Fitting a nanobody to the Fido domain of Fic

A site built from loops and helices poses a mixed chemical problem. Exposed backbone and charged side chains need new polar partners when they give up water, while aromatic and aliphatic groups need a close fit. The target here, the Fido domain of the protein adenylyltransferase Fic from Drosophila erecta, presented such a surface to a nanobody.

Target sequence: ITIKDILELHRRVMGHVDPIEGGEFRRNQVYVGGHIPPGPGDLALLMQRFERWLNSEHISTLHPVNYAALAHYKLVHIHPFIDGNGRTSRLLMNTLLMRAGYPPVIIPKQQRSKYYHFLKLANEGDIRPFVRFIAD

Starting nanobody sequence: QVQLVESGGGLVQAGGSLRLSCVVSGSNFDDYGKGWYRQAPGKQRELVAAILTDGKTFYVDSVKGRFTISKDNAKKTVYLQMNSLKPEDTADYFCNLKYRRDADDNVWGQGTQVTVSS

Here is the predicted structure of the unmutated complex.
């Protein structure tokens, strides 16, 4: 998985007619309701470190579901796009799950509250409920 | 089902002022961070100002001291007071809502045009 692959996932998420250009990192600051993500000047380094982690020998020591969940969390936390960060991170997670022989996870409307709740816990430092939710 | 309706844009002379409004419907207004973005033709959409869910405000350097973001919870309305306007402030201005976390989706308005003439 490369940076180019991640950009292509974002392009697919945003579609062809979206006024926010898919397939490119933001060049400007953005916000999230709870915090200010990294500045645009930090994105190149952060994404290079993420790409290195994704492809490191170390990932072979992780259960495939844990690996996919961590990839989702790390990408969405860097927040490299103006919009579509959550959708792109979920698509990356499902790509990794499918490559490991697992079915993709689809978060139905009824479970979105649980999904957001478990991500809140992950942001507060406890990723284990989120990993269990994805494993189910 | 969340809807955002911006208003208050228009043509104004350099040095002038405008106040943008954004009325929010179909949601719990208090749960979101609130923000204004702008986009000039051929440029990427850029953040202008935000109010986080804890009430803290954020401004990009190019508008600090000139623009003020505020809200009225009773009216479910977000405002952007723009003073000392410059031609480079000319853009479409978009109201935006964002929940607390990185994985939450953005909600965007349709935009309101601001044109600043010299």
């Amino acid at each position: 998985i490369t940076i180019k692959d991640i950009l292509e996932l974002h392009r697919r998420v945003m579609g062809h007619v979206d006024p926010i250009e898919g397939g490119e990192f933001r060049r400007n600051q953005v916000y999230v309701g709870g915090h200010i993500p990294p500045g645009p000047g930090d994105l190149a380094l952060l994404m290079q470190r993420f790409e290195r982690w994704l492809n490191s020998e170390h990932i072979s020591t992780l259960h495939p579901v844990n690996y996919a969940a961590l990839a989702h969390y790390k990408l969405v936390h860097i927040h490299p796009f103006i919009d579509g960060n959550g959708r792109t991170s979920r698509l990356l997670m499902n790509t990794l799950l499918m490559r490991a022989g697992y079915p993709p996870v689809i978060i139905p409307k009824q479970q979105r509250s649980k999904y957001y709740h478990f991500l809140k816990l992950a942001n507060e430092g406890d990723i284990r409920p989120f990993v269990r939710f994805i494993a189910d | 089902q969340v809807q955002l309706v911006e208003s208050g844009g228009g043509l104004v002379q350099a040095g002038g002022s405008l106040r943008l409004s954004c009325v929010v419907s179909g949601s719990n207004f208090d749960d979101y961070g609130k923000g204004w973005y702008r986009q000039a033709p051929g440029k990427q959409r850029e953040l202008v100002a935000a109010i986080l869910t804890d009430g803290k405000t954020f401004y990009v350097d190019s508008v600090k001291g000139r623009f003020t973001i505020s809200k009225d919870n009773a009216k479910k309305t977000v405002y952007l007071q723009m003073n000392s306007l410059k031609p480079e402030d000319t853009a479409d201005y978009f109201c935006n809502l964002k929940y607390r976390r990185d994985a939450d989706d953005n909600v965007w308005g349709q935009g309101t045009q601001v044109t600043v003439s010299s």

All structures and changes in binding described here were computed, and none was measured. Numbering runs sequentially along each chain, without an antibody scheme, and residues belong to the nanobody unless marked as the target's.

In the starting model, residues from the framework and all three binding loops (CDR1 to CDR3) surrounded target Y31. CDR2 lay along target G33 to I36, and CDR3 reached toward target V76, Y115 and Y116. Each design was made from, and compared with, the best one so far, called the parent.

L52H, in CDR2, was predicted to weaken binding greatly. Leucine had rested against target Y31, G33 and H35. Histidine touched target G33 and G34 and hydrogen-bonded to the former's backbone, but it left both rings, and neighbouring T53 lost its hold on target G33. The new polar contact probably could not repay those losses.

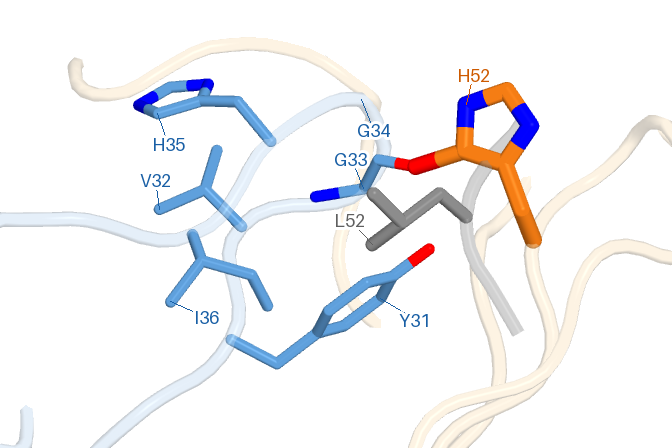
L52H is shown near target Y31, G33 and H35, with the old side chain gray, the new one orange and target residues blue. Dashes in these pictures mark polar contacts in a single prediction; some don't hold up in repeat predictions, and the text doesn't count them.

G33K, in the nanobody's CDR1, underperformed by a wide margin in silico. The glycine backbone had hydrogen-bonded to target Y31. The lysine variant could not be placed reliably, so its contacts are unknown, although a long side chain may simply have lacked room.

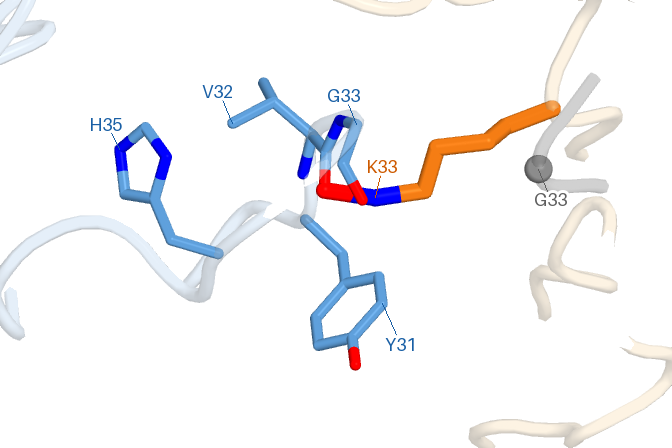
The nanobody's G33K is shown with target Y31, V32, G33 and H35.

Together, K56R in CDR2 and A103I in CDR3 were predicted to strengthen binding. Lysine had made no lasting contact, whereas arginine hydrogen-bonded to the backbone of target G34. Alanine had touched target Y115, and the larger isoleucine also reached target V76 and Y116, a greasy patch suited to a branched hydrocarbon. Either mutation, or both, could have been responsible, and the pair entered the parent.

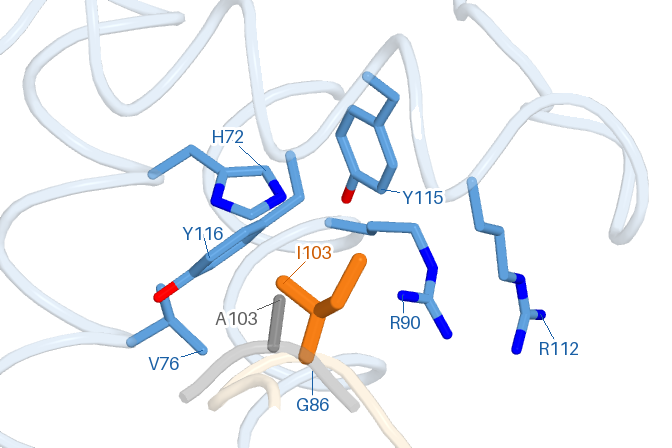
A103I is shown among target V76, Y115 and Y116.

D102E, in CDR3, was predicted to boost binding and was also kept. Aspartate had hydrogen-bonded to target H35 and Y116 and touched target V76. Glutamate preserved these contacts, added a hydrogen bond to target H77 and nestled more broadly among the surrounding side chains. The I103 backbone also gained a bond to target R90. The extra methylene probably brought the same charge within better reach of its partners.

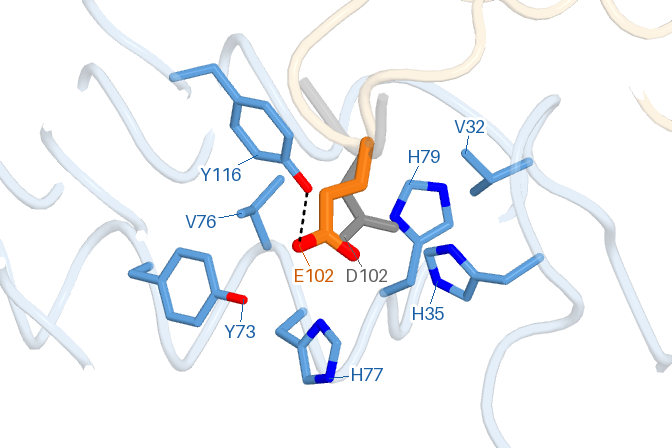
D102E is shown with target H35, V76, H77 and Y116.

The CDR3 mutation Y99H outperformed the parent in silico and was carried forward. Tyrosine and histidine made the same backbone-to-backbone hydrogen bond with target G33. Elsewhere, L52 picked up target I36 and I103 left target R112. These small shifts do not clearly explain the gain.

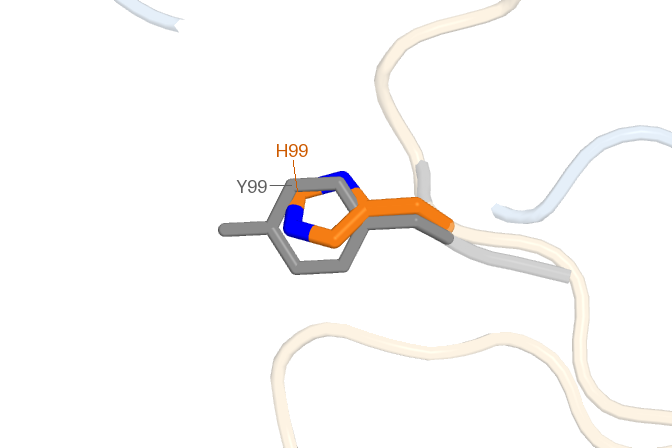
Y99H is shown with no target residue near enough to be drawn.

Combining T53Q in CDR2 with R101M in CDR3 was predicted to be very damaging. Glutamine retained the backbone pairing with target G33 but lost threonine's additional hydrogen bond and close fit there. Arginine had lain along target R112, S113 and Y116, bonding to the serine, while methionine offered only packing against target Y116, L119 and K120. Both mutations removed polar contacts, and their costs cannot be separated.

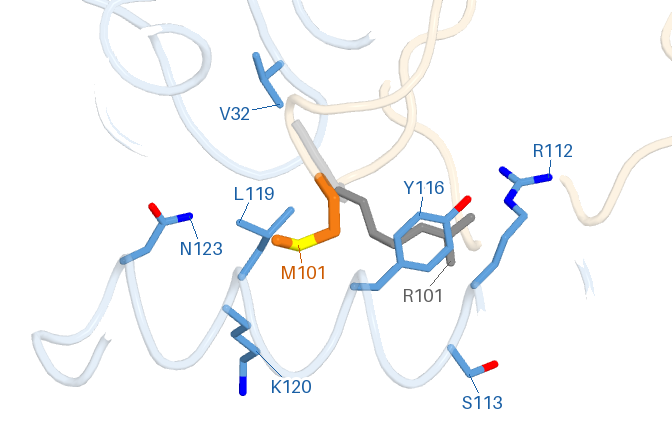
R101M is shown with target R112, S113, Y116, L119 and K120.

G33S, in CDR1, was predicted to diminish binding sharply. Where glycine had bonded through its backbone to target Y31, serine yielded no dependable arrangement of the complex. Since a small side chain fared as poorly as lysine, this position may need glycine's minimal size or its unusual backbone freedom.

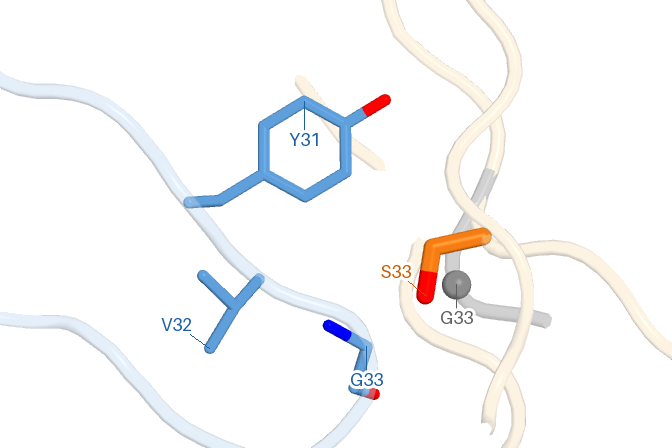
The nanobody's G33S is shown beside target Y31, V32 and G33.

With N106T in CDR3, binding was predicted to weaken substantially. Asparagine had hydrogen-bonded to the backbone of target I82 and to target D83, against which it also lay. Threonine kept only the bond from its own backbone to target D83. Its short, branched side chain presumably could not reach as the amide had.

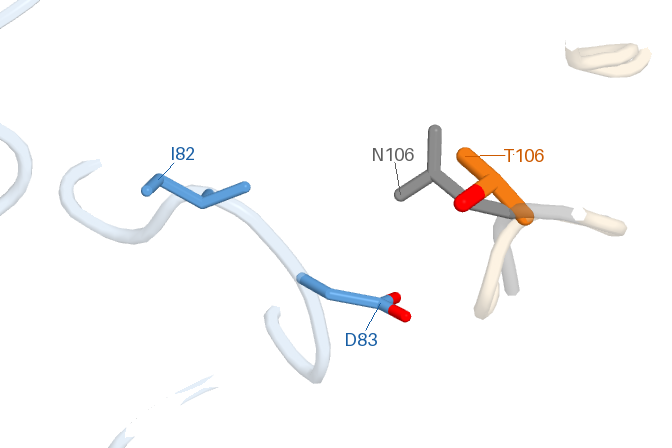
N106T is shown next to target I82 and D83.

A design reverting two CDR3 residues, E102D and I103A, underperformed heavily in silico. Glutamate had hydrogen-bonded to target H77 and Y116, but aspartate only grazed its surroundings. Alanine still touched target Y116, without isoleucine's contacts to target V76, Y115 and R90. This supported the idea that reach and bulk mattered here, though it did not apportion the loss.

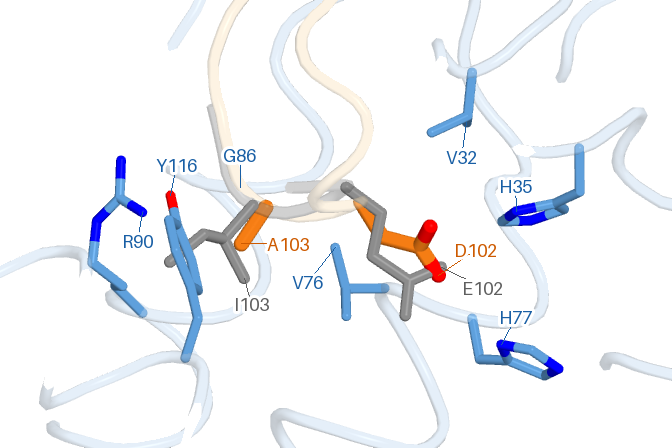
E102D and I103A are shown with target H35, V76, H77, R90 and Y116.

D105Y, in CDR3, was predicted to be severely damaging. Aspartate had formed a salt bridge with target R87, despite sitting near the like charge of target D83. The tyrosine variant gave no trustworthy geometry. Removing the charge is a plausible cause, as is adding a bulky ring.

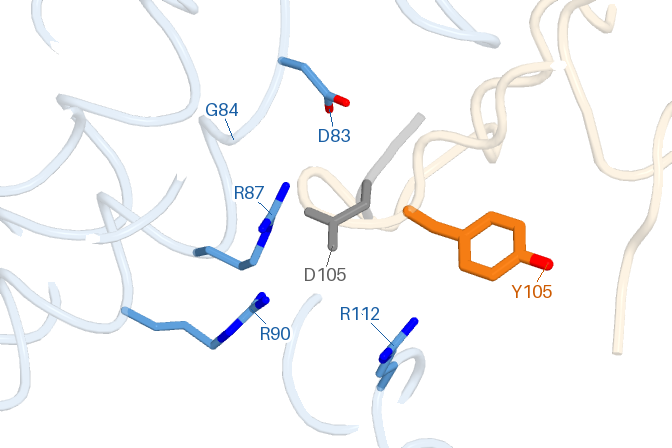
D105Y is shown laid onto the parent's pose, near target D83, R87 and R90.

The CDR3 pair I103F and D105T was predicted to diminish binding greatly. In the parent, isoleucine had fitted against target V76, Y115 and Y116, and aspartate had paired with target R87. The variant's position on the target was too uncertain to read. Phenylalanine may have crowded the patch, and threonine could not form a salt bridge, but neither was tested alone.

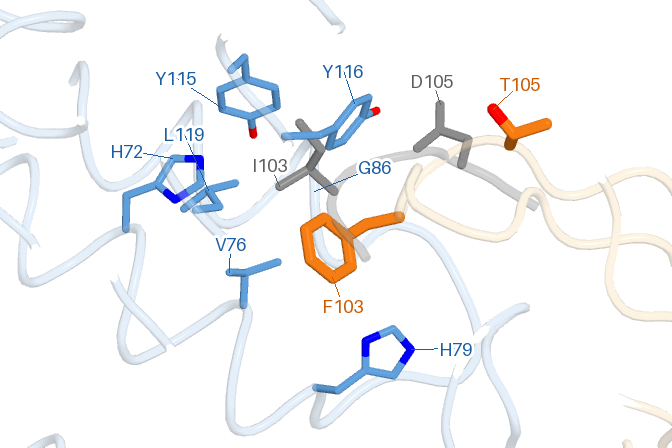
I103F and D105T are shown with target V76, Y115, Y116 and L119.

K98R, in CDR3, underperformed in silico, though less severely. Arginine preserved the packing against target Y31 and V32 and the backbone pairing with target G33. It added a hydrogen bond to target H79, but the backbone bond to target Y31 disappeared. With charge unchanged, the broader guanidinium group may have shifted the local fit.

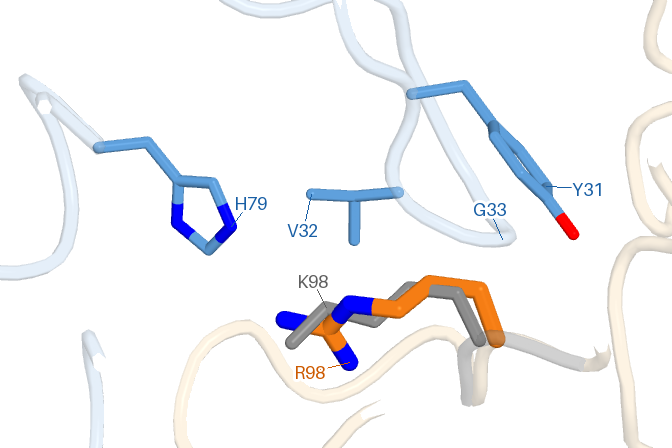
K98R is shown with target Y31, V32, G33 and H79.

N96W and R100H, both in CDR3, were together predicted to weaken binding drastically. Tryptophan still touched target Y31 but lost asparagine's hydrogen bonds to it, and the nanobody's G33, G35 and Y37 also lost their contacts with that tyrosine. Histidine at 100 touched target G33 as arginine had. Disruption by the large indole seems the likelier cause, although the design did not isolate it.

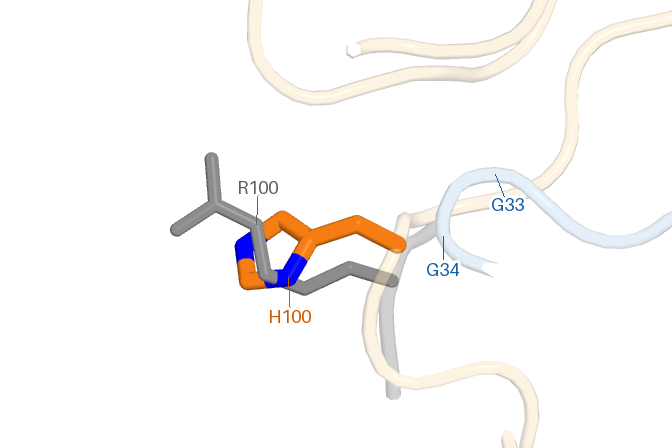
R100H is shown beside target G33 and G34.

L52V, in CDR2, was predicted to be tolerated, with essentially no change in binding, and the parent kept leucine. Valine stayed against target G33 and H35 and gained target G34, while giving up target Y31 and I36. Losing this contact with target Y31 was therefore unlikely to explain the earlier histidine result alone. Histidine's polarity, or its disturbance of T53, may have mattered more.

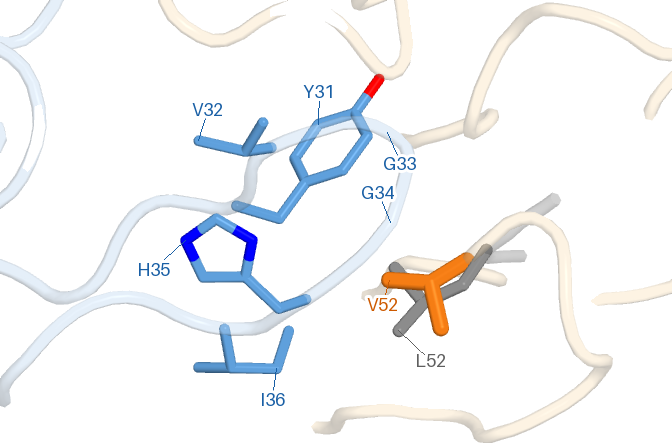
L52V is shown alongside target Y31 through I36.

R101N, in CDR3, was predicted to be highly damaging. Asparagine touched only target Y116, losing arginine's contact with target R112 and hydrogen bond to target S113. The I103 backbone also lost its bond to target R90. Arginine's combination of length and hydrogen bonding, which methionine had also lacked, apparently outweighed any repulsion from target R112.

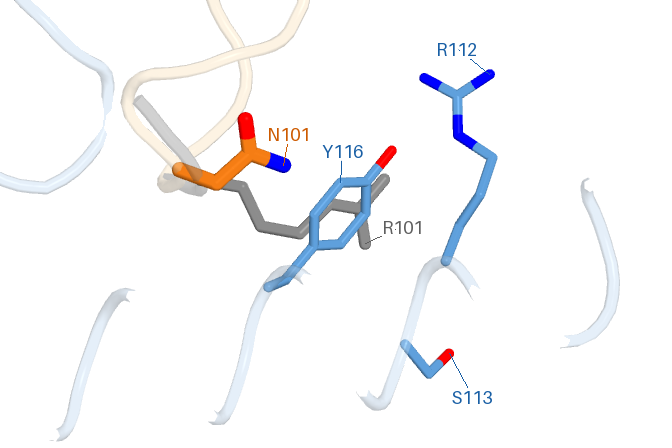
R101N is shown with target R112, S113 and Y116.

The best design overall carried K56R, Y99H, D102E and A103I. It far outperformed the starting nanobody in silico, and its interface was modelled with confidence.

Final nanobody sequence: QVQLVESGGGLVQAGGSLRLSCVVSGSNFDDYGKGWYRQAPGKQRELVAAILTDGRTFYVDSVKGRFTISKDNAKKTVYLQMNSLKPEDTADYFCNLKHRREIDDNVWGQGTQVTVSS

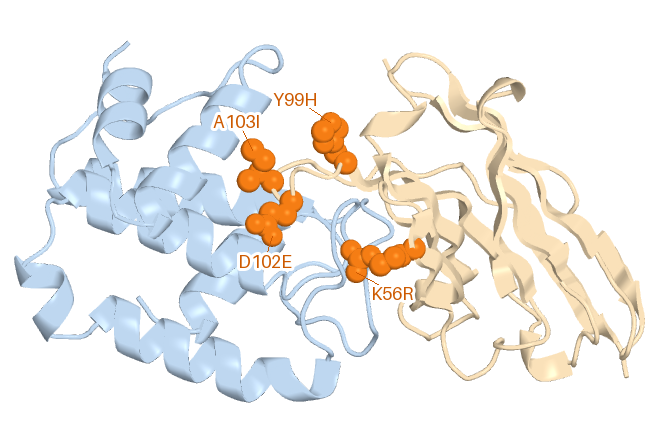
The final complex is shown with the target pale blue, the nanobody pale orange and side chains that differ from the start as orange spheres.

For this target, the predictions favored a binder that enclosed target Y31, with glycine at 33, asparagine at 96 and lysine at 98, backed by framework Y37 and L47. Along the adjoining target loop, they favored an aliphatic residue at 52 and intact hydrogen bonding from T53. Arginine at 56 was supported only as part of a pair, and histidine at 99 for no evident structural reason.

Further along CDR3, the predictions favored side chains that matched their partners in reach and chemistry: arginine at 101 for target S113, glutamate at 102 for target H77 and Y116, and asparagine at 106 for target I82 and D83. Isoleucine at 103 appeared to suit the hydrophobic patch, and aspartate at 105 the charge of target R87. The changes to avoid, by these predictions, were adding a side chain at 33, shortening the long polar residues, removing the charge at 105, and introducing rings at 52 or, less certainly, at 96 and 103.